Client: How does a binder grip a site made mostly of loops, where greasy phenylalanine rings sit among backbone groups that need polar partners? The target is a putative L-fucose mutarotase from Eubacteriales.

Target sequence: MLKNIPDIISPELMYALMNMGHGDEICFGDANFPADSMGQRVIRADGHKITELLDAVLQLLPLDSFVQKPCVLMDAPVGNEPAVWGKYDKIIRENDFAGAFKHGFEKVERFDFYDRAKECYAIVATGEYEGYSNIILKKGVIFK

Starting minibinder, 80 residues: SPEDEAAERELLEFLERRMPELRDGAANVLENLEDEEDYRRALRELIEAAERGDEEEIYEIILKYPAKIYERNLAAKAAR

Consultant: The complexes discussed here are modelled, and every binding outcome is a prediction from them, not a measurement. At the start, the binder's helix 2 supplies mostly polar contacts, with Asn28 and Asn32 hydrogen bonding to target backbone. Helix 4 lies against the target's Phe66, Phe97 and Phe143.

Client: The first mutant takes the binder's glutamate 21 to aspartate, arginine 23 to leucine and isoleucine 62 to leucine. What happens?

Consultant: Predicted affinity falls. Originally, Glu21 and Arg23 on helix 2 only graze the target's Phe66 and Gln68, respectively, while Ile62 rests against that phenylalanine. The mutant has no reliable placement on the target, so contacts cannot identify the cause.

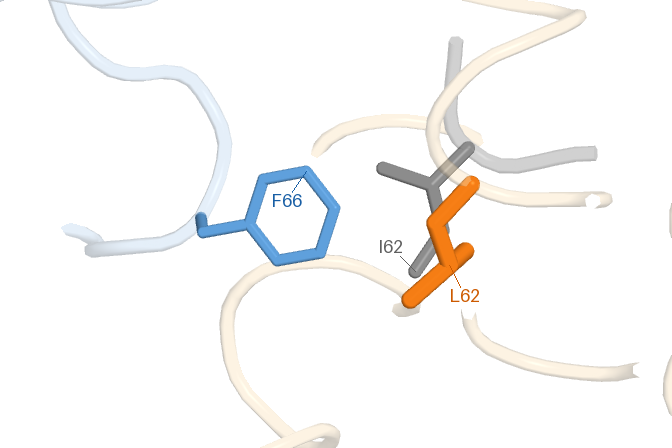
Isoleucine 62 to leucine beside target Phe66, with the old side chain gray, the new one orange and the target blue. Throughout, dashed lines are the polar contacts of just the one model drawn; the text counts only contacts that most of the models share.

Client: What about glutamate 71 to glutamine alone?

Consultant: It ranks about level with the start, which remains the running best. Glu71 on helix 4 has no lasting target contact, and glutamine only brushes the target's Lys144. The binder's Leu63 also loses contact with target Phe143, at no evident cost.

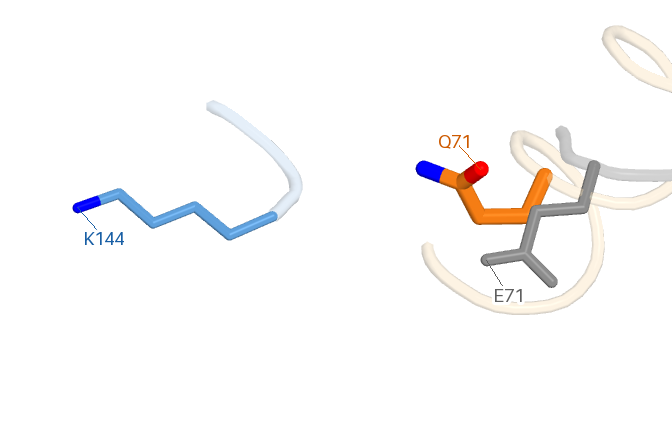
Glutamate 71 to glutamine, with target Lys144.

Client: And glutamate 31 to lysine, isoleucine 62 to leucine and asparagine 73 to arginine?

Consultant: That combination is predicted to weaken binding. Glu31 touches the target's Lys102 and hydrogen bonds to its His103, while Asn73 bonds to the backbone of target Phe97. Placing lysine near another lysine may be unfavorable, but the mutant's position is uncertain and no mutation is isolated.

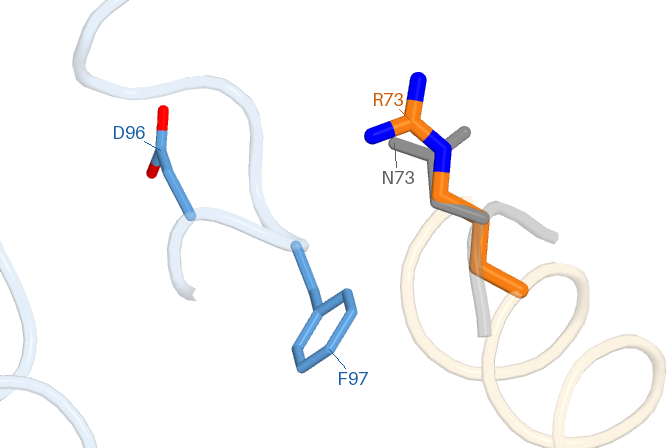
Asparagine 73 to arginine, overlaid on the earlier pose, with target Asp96 and Phe97.

Client: Suppose we take aspartate 24 to leucine, leucine 63 to phenylalanine and alanine 67 to methionine?

Consultant: Predicted affinity decreases. Asp24 originally meets target Val67 and Gln68, Leu63 sits among target Phe66, Val141 and Phe143, and Ala67 touches that last ring. Larger side chains might crowd this patch, though there is no trustworthy complex to show it.

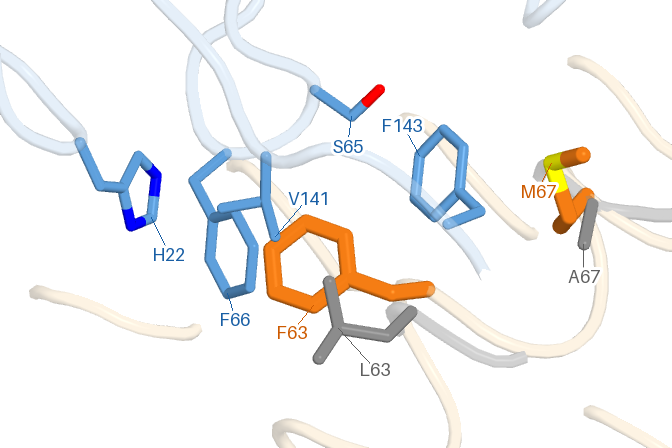
Leucine 63 to phenylalanine and alanine 67 to methionine, overlaid on the earlier pose near target Phe66, Val141 and Phe143.

Client: How about leucine 22 to phenylalanine, aspartate 24 to leucine and leucine 63 to isoleucine?

Consultant: This mutant ranks lower than the start. Leu22 only skims target Phe66, whereas Asp24 and Leu63 make steady contacts. Isoleucine branches closer to the backbone than leucine and might fit differently, but the new contacts are unresolved.

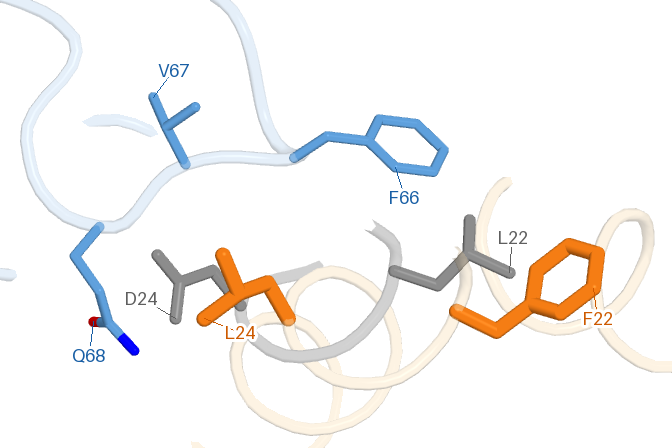
Aspartate 24 to leucine and leucine 22 to phenylalanine, with target Phe66, Val67 and Gln68.

Client: What of glutamate 21 to arginine, isoleucine 62 to methionine and asparagine 73 to leucine?

Consultant: Together they are predicted to weaken binding, and no convincing arrangement emerges. A leucine side chain cannot reproduce Asn73's hydrogen bond to the target's Phe97 backbone. That is a plausible cost, although both other mutations alter residues near target Phe66.

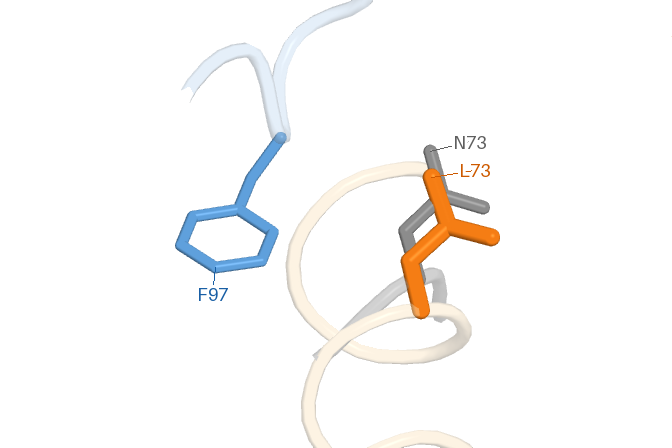
Asparagine 73 to leucine, superimposed on the earlier pose beside target Phe97.

Client: And leucine 63 to tyrosine by itself?

Consultant: Predicted affinity falls, and this mutation alone is enough to leave the docking uncertain. Leucine contacts the target's hydrophobic cluster of Phe66, Val141 and Phe143. I infer that a rigid ring tipped with a hydroxyl is too bulky or too polar there.

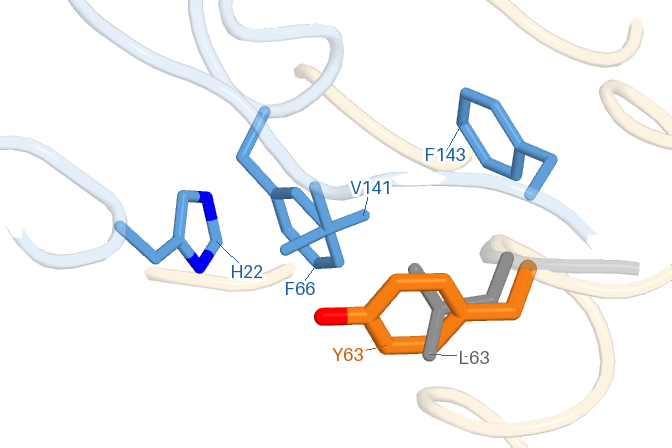
Leucine 63 to tyrosine among target His22, Phe66, Val141 and Phe143.

Client: What follows from asparagine 32 to glycine, isoleucine 62 to leucine and asparagine 73 to arginine?

Consultant: The mutant ranks lower and cannot be placed reliably. It replaces the amides that bond to the target backbone at Gly99 and Phe97, and glycine may also loosen helix 2. These possible costs cannot be separated.

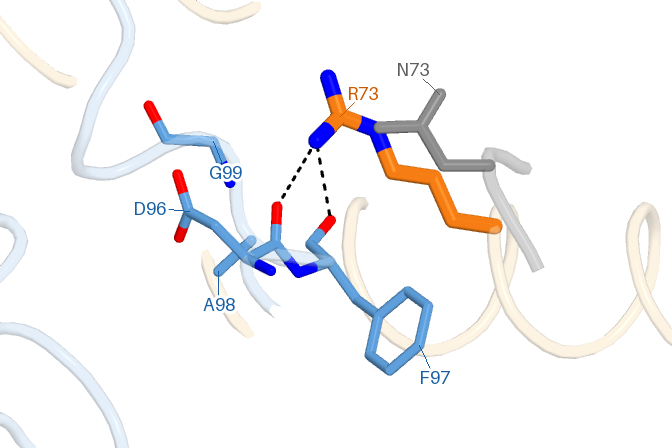
Asparagine 73 to arginine, with target Asp96, Phe97, Ala98 and Gly99.

Client: What does asparagine 32 to threonine do alone?

Consultant: It is predicted to weaken binding. Asn32 lies against target Gly99 and hydrogen bonds to its backbone. Threonine is also polar, but shorter and branched, so it may not reach. With no dependable geometry for the mutant, that remains an inference.

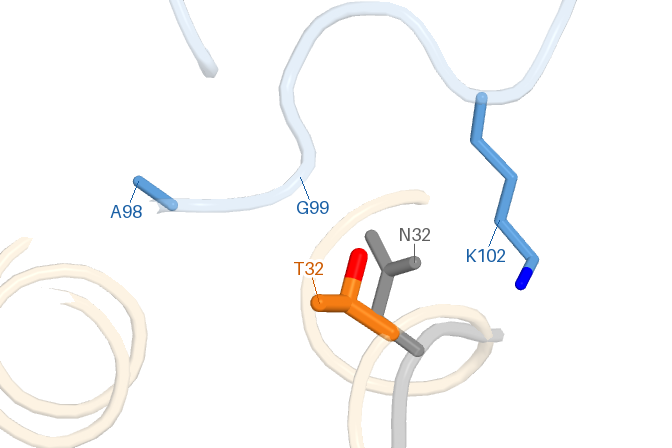
Asparagine 32 to threonine near target Ala98, Gly99 and Lys102.

Client: Now asparagine 28 to glutamate, tyrosine 59 to glutamate and asparagine 73 to threonine?

Consultant: Predicted affinity decreases. Asn28 bonds to the backbone of target Ser65 and Val67, and Tyr59 leans on target Phe66. Glutamate offers neither the amide's hydrogen bond donor nor the ring's broad surface, and Asn73 is replaced too. Any of these could matter, since the resulting interface is undefined.

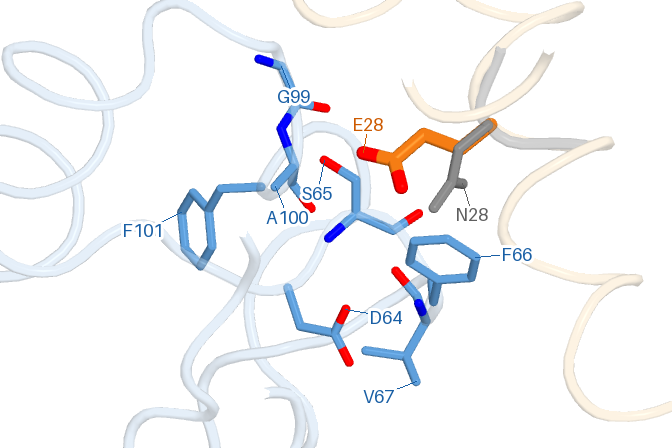
Asparagine 28 to glutamate, overlaid on the earlier pose near target Ser65, Phe66 and Val67.

Client: How do glutamate 21 to lysine, tyrosine 59 to arginine and lysine 77 to methionine fare?

Consultant: They rank lower, so the start is still the running best. Two positive side chains replace residues near target Phe66, which may suit its ring poorly, while methionine replaces a lysine resting on target Phe97. The model is too uncertain to settle the cause.

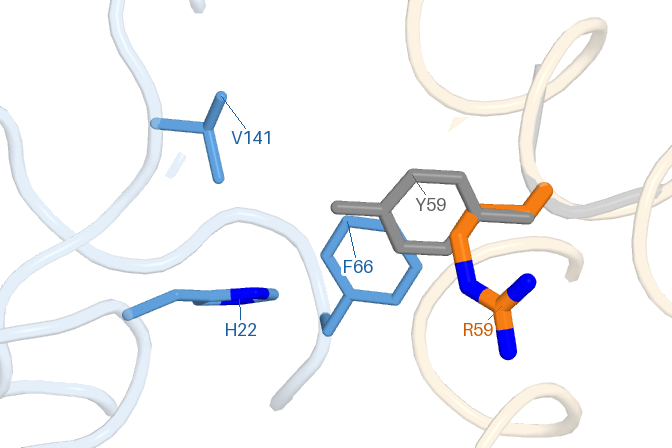
Tyrosine 59 to arginine, superimposed on the earlier pose with target His22, Phe66 and Val141.

Client: And asparagine 32 to serine with asparagine 73 to aspartate?

Consultant: Predicted affinity falls, with no clear binding arrangement. Both asparagines hydrogen bond to target backbone. Serine has less reach and aspartate lacks the amide donor, so even these modest substitutions could break those bonds.

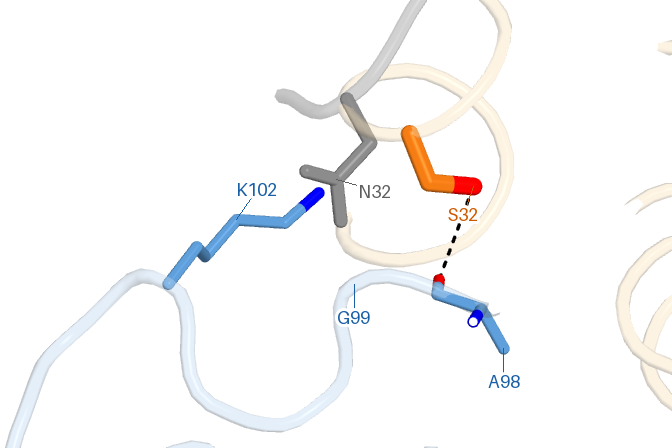
Asparagine 32 to serine, with target Ala98, Gly99 and Lys102.

Client: What about asparagine 28 to arginine, isoleucine 62 to leucine and proline 66 to valine?

Consultant: Predicted affinity rises, and all three carry forward into the running best. The binder's Pro66 only grazes target Ser65 and Ala98, whereas valine settles against target Ser65 and Phe143. Removing proline may also steady helix 4. Leu62 keeps the contact with target Phe66, and the binder's Lys77 gains a hydrogen bond to the backbone of target Glu94.

There are losses too. Arg28 touches target Val67 and Gln68 without asparagine's backbone bonds, the binder's Asp24 leaves those same residues, and Leu63 leaves target Phe143. A net gain does not mean that every mutation helps.

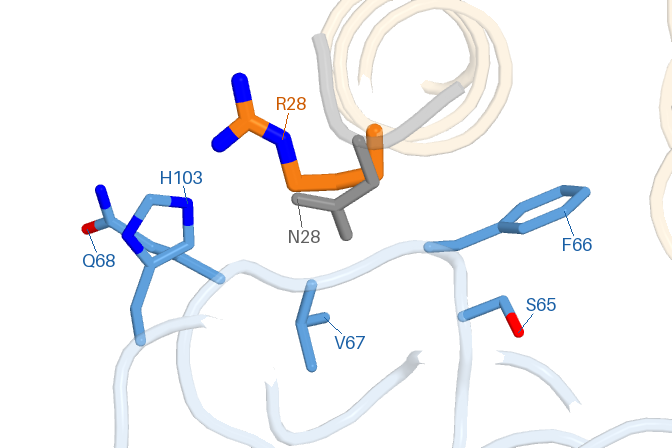
Asparagine 28 to arginine beside target Ser65, Val67 and Gln68.

Client: From there, what does tyrosine 70 to arginine do?

Consultant: Predicted affinity falls sharply. In the running best, Tyr70 on helix 4 spans the target's Phe97 and Phe143, and with arginine no credible complex emerges. A flexible, charged chain is probably a poor substitute for an aromatic surface between those rings.

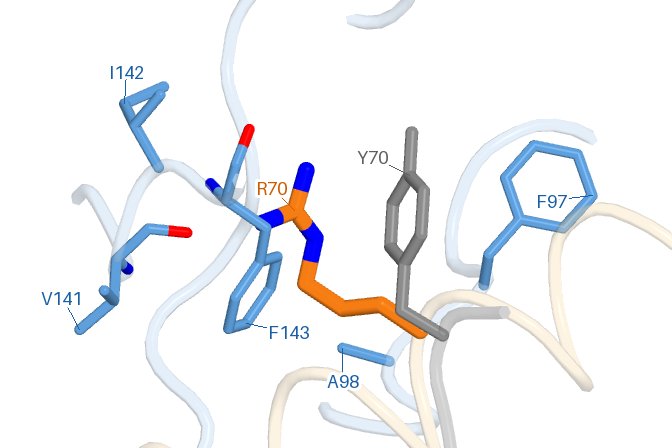
Tyrosine 70 to arginine, overlaid on the earlier pose near target Phe97 and Phe143.

Client: And arginine 28 to asparagine with lysine 77 to arginine?

Consultant: This pair is predicted to strengthen binding greatly and joins the running best. Asn28 recovers its bonds to the backbone of target Ser65 and Val67 and also bonds to target Gln68. The binder's Asp24 regains its contacts and Leu22 meets target Phe66, though Glu31's backbone loses a bond to target Lys102.

Arg77 does what lysine does, bonding to the target's Glu94 backbone and lying on its Phe97. The contacts therefore suggest the restored amide matters, but neither mutation is tested alone.

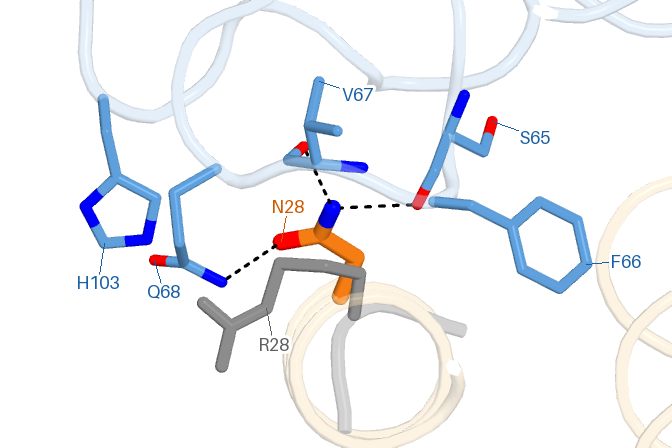
Arginine 28 to asparagine, with target Ser65, Val67 and Gln68.

Client: What happens with the binder's valine 66 to methionine?

Consultant: Predicted affinity increases, and methionine is kept. It retains valine's contacts with target Ser65 and Phe143 and adds target Phe66. Its longer, flexible chain seems to fill the space between the rings, apparently outweighing the lost contacts of binder Leu22 with target Phe66 and binder Ile69 with target Ala98.

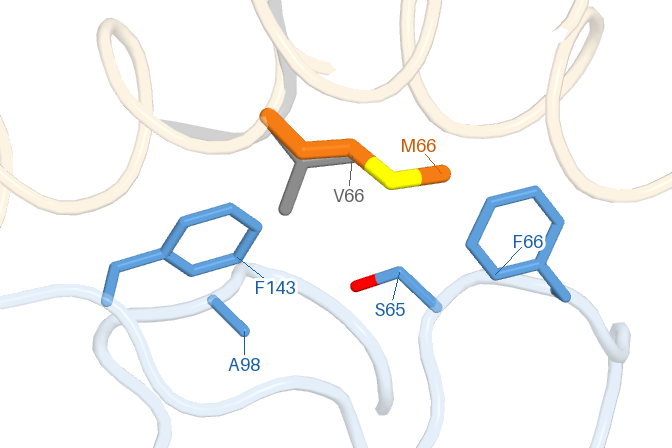
Valine 66 to methionine among target Ser65, Phe66, Ala98 and Phe143.

Client: How about aspartate 24 to valine and asparagine 28 to tyrosine?

Consultant: That mutant ranks far lower than the running best. Val24 adds contact with target Phe66, Tyr28 bonds to the backbone of target Ala98, and the binder's Glu31 gains a salt bridge with target Lys102. However, the bonds to target Ser65 and Val67 disappear, as do Asn32's bond to target Gly99 and Glu31's to target His103. The large ring may displace a polar network worth more than the new contacts, though valine could contribute.

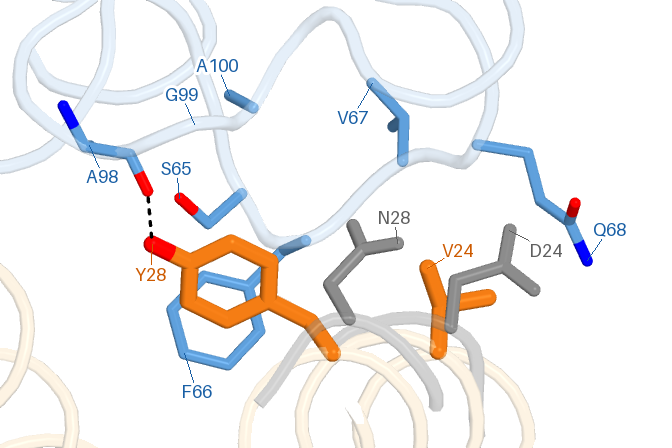
Asparagine 28 to tyrosine and aspartate 24 to valine, with target Ser65, Phe66, Val67 and Ala98.

Client: And isoleucine 69 to serine with arginine 77 to isoleucine?

Consultant: Predicted affinity decreases steeply. Ile77 touches the target from Glu94 through Phe97 but lacks arginine's hydrogen bond to the Glu94 backbone. A hydrocarbon probably suits this largely polar, acidic stretch poorly. Position 69 makes only glancing contact either way, yet serine could destabilize helix 4.

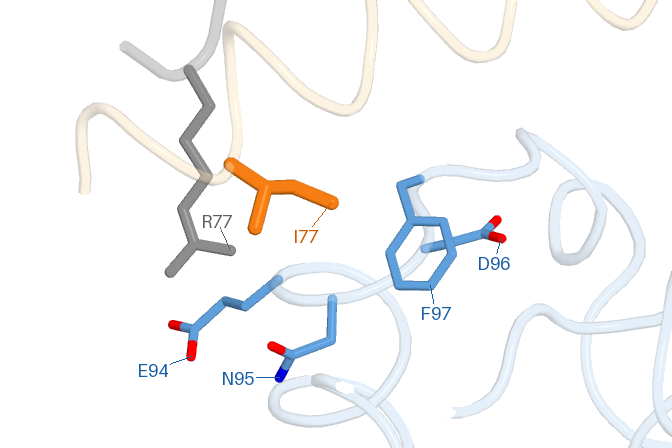
Arginine 77 to isoleucine beside target Glu94, Asn95, Asp96 and Phe97.

Client: What about valine 29 to alanine, leucine 63 to methionine and lysine 68 to arginine?

Consultant: Predicted affinity is essentially unchanged, and the mutations are not kept. Binder positions 29 and 68 have no persistent target contact before or after. Met63 meets the same target Phe66, Val141 and Phe143 as leucine, suggesting that a pliable hydrophobic chain of similar size is tolerated.

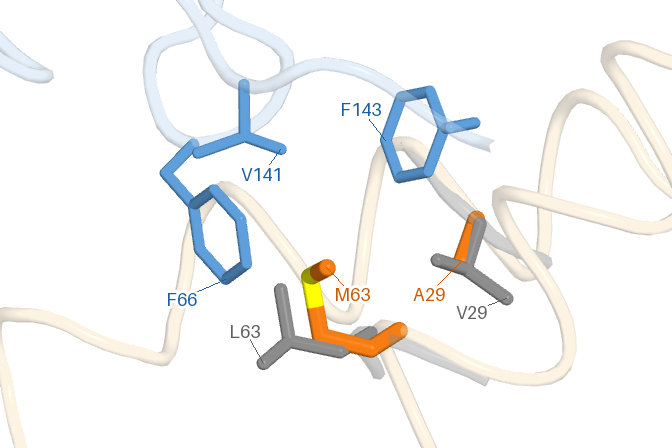
Leucine 63 to methionine and valine 29 to alanine, with target Phe66, Val141 and Phe143.

Client: Which design comes out best overall?

Consultant: The one carrying isoleucine 62 to leucine, proline 66 to methionine and lysine 77 to arginine. It ranks far higher than the start, and its interface is modelled with confidence.

Final sequence: SPEDEAAERELLEFLERRMPELRDGAANVLENLEDEEDYRRALRELIEAAERGDEEEIYEILLKYMAKIYERNLAARAAR

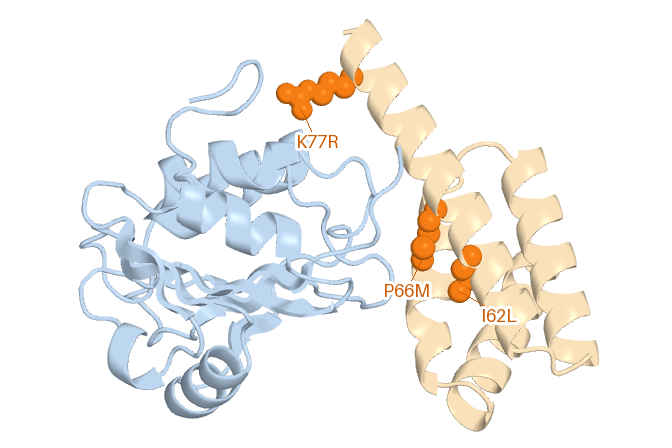
The whole final complex, with the target pale blue, the binder pale orange and side chains that differ from the start as orange spheres.

Client: So what does this target want from a binder?

Consultant: The predictions favor hydrophobic cover for its rings and well-fitted hydrogen bonds to its backbone. On helix 4, Tyr59, Leu62, Leu63 and Met66 surround target Phe66. Leu63, Met66 and Ala67 meet target Phe143, and Tyr70 bridges from there to target Phe97, which Leu74 also covers. Single mutations support methionine over valine at binder position 66, tyrosine over arginine at 70, and leucine over tyrosine at 63.

For the target backbone, they favor asparagines at binder positions 28, 32 and 73 and a long, positive donor such as arginine at 77, although only position 32 is tested alone. Alongside these, the binder's Asp24 meets target Val67 and Gln68, and Glu31 bonds to target His103. The predictions argue against aromatic bulk at 63, charge in place of the interface tyrosines, shorter side chains at 32, and trading backbone hydrogen bonds for extra hydrophobic contact.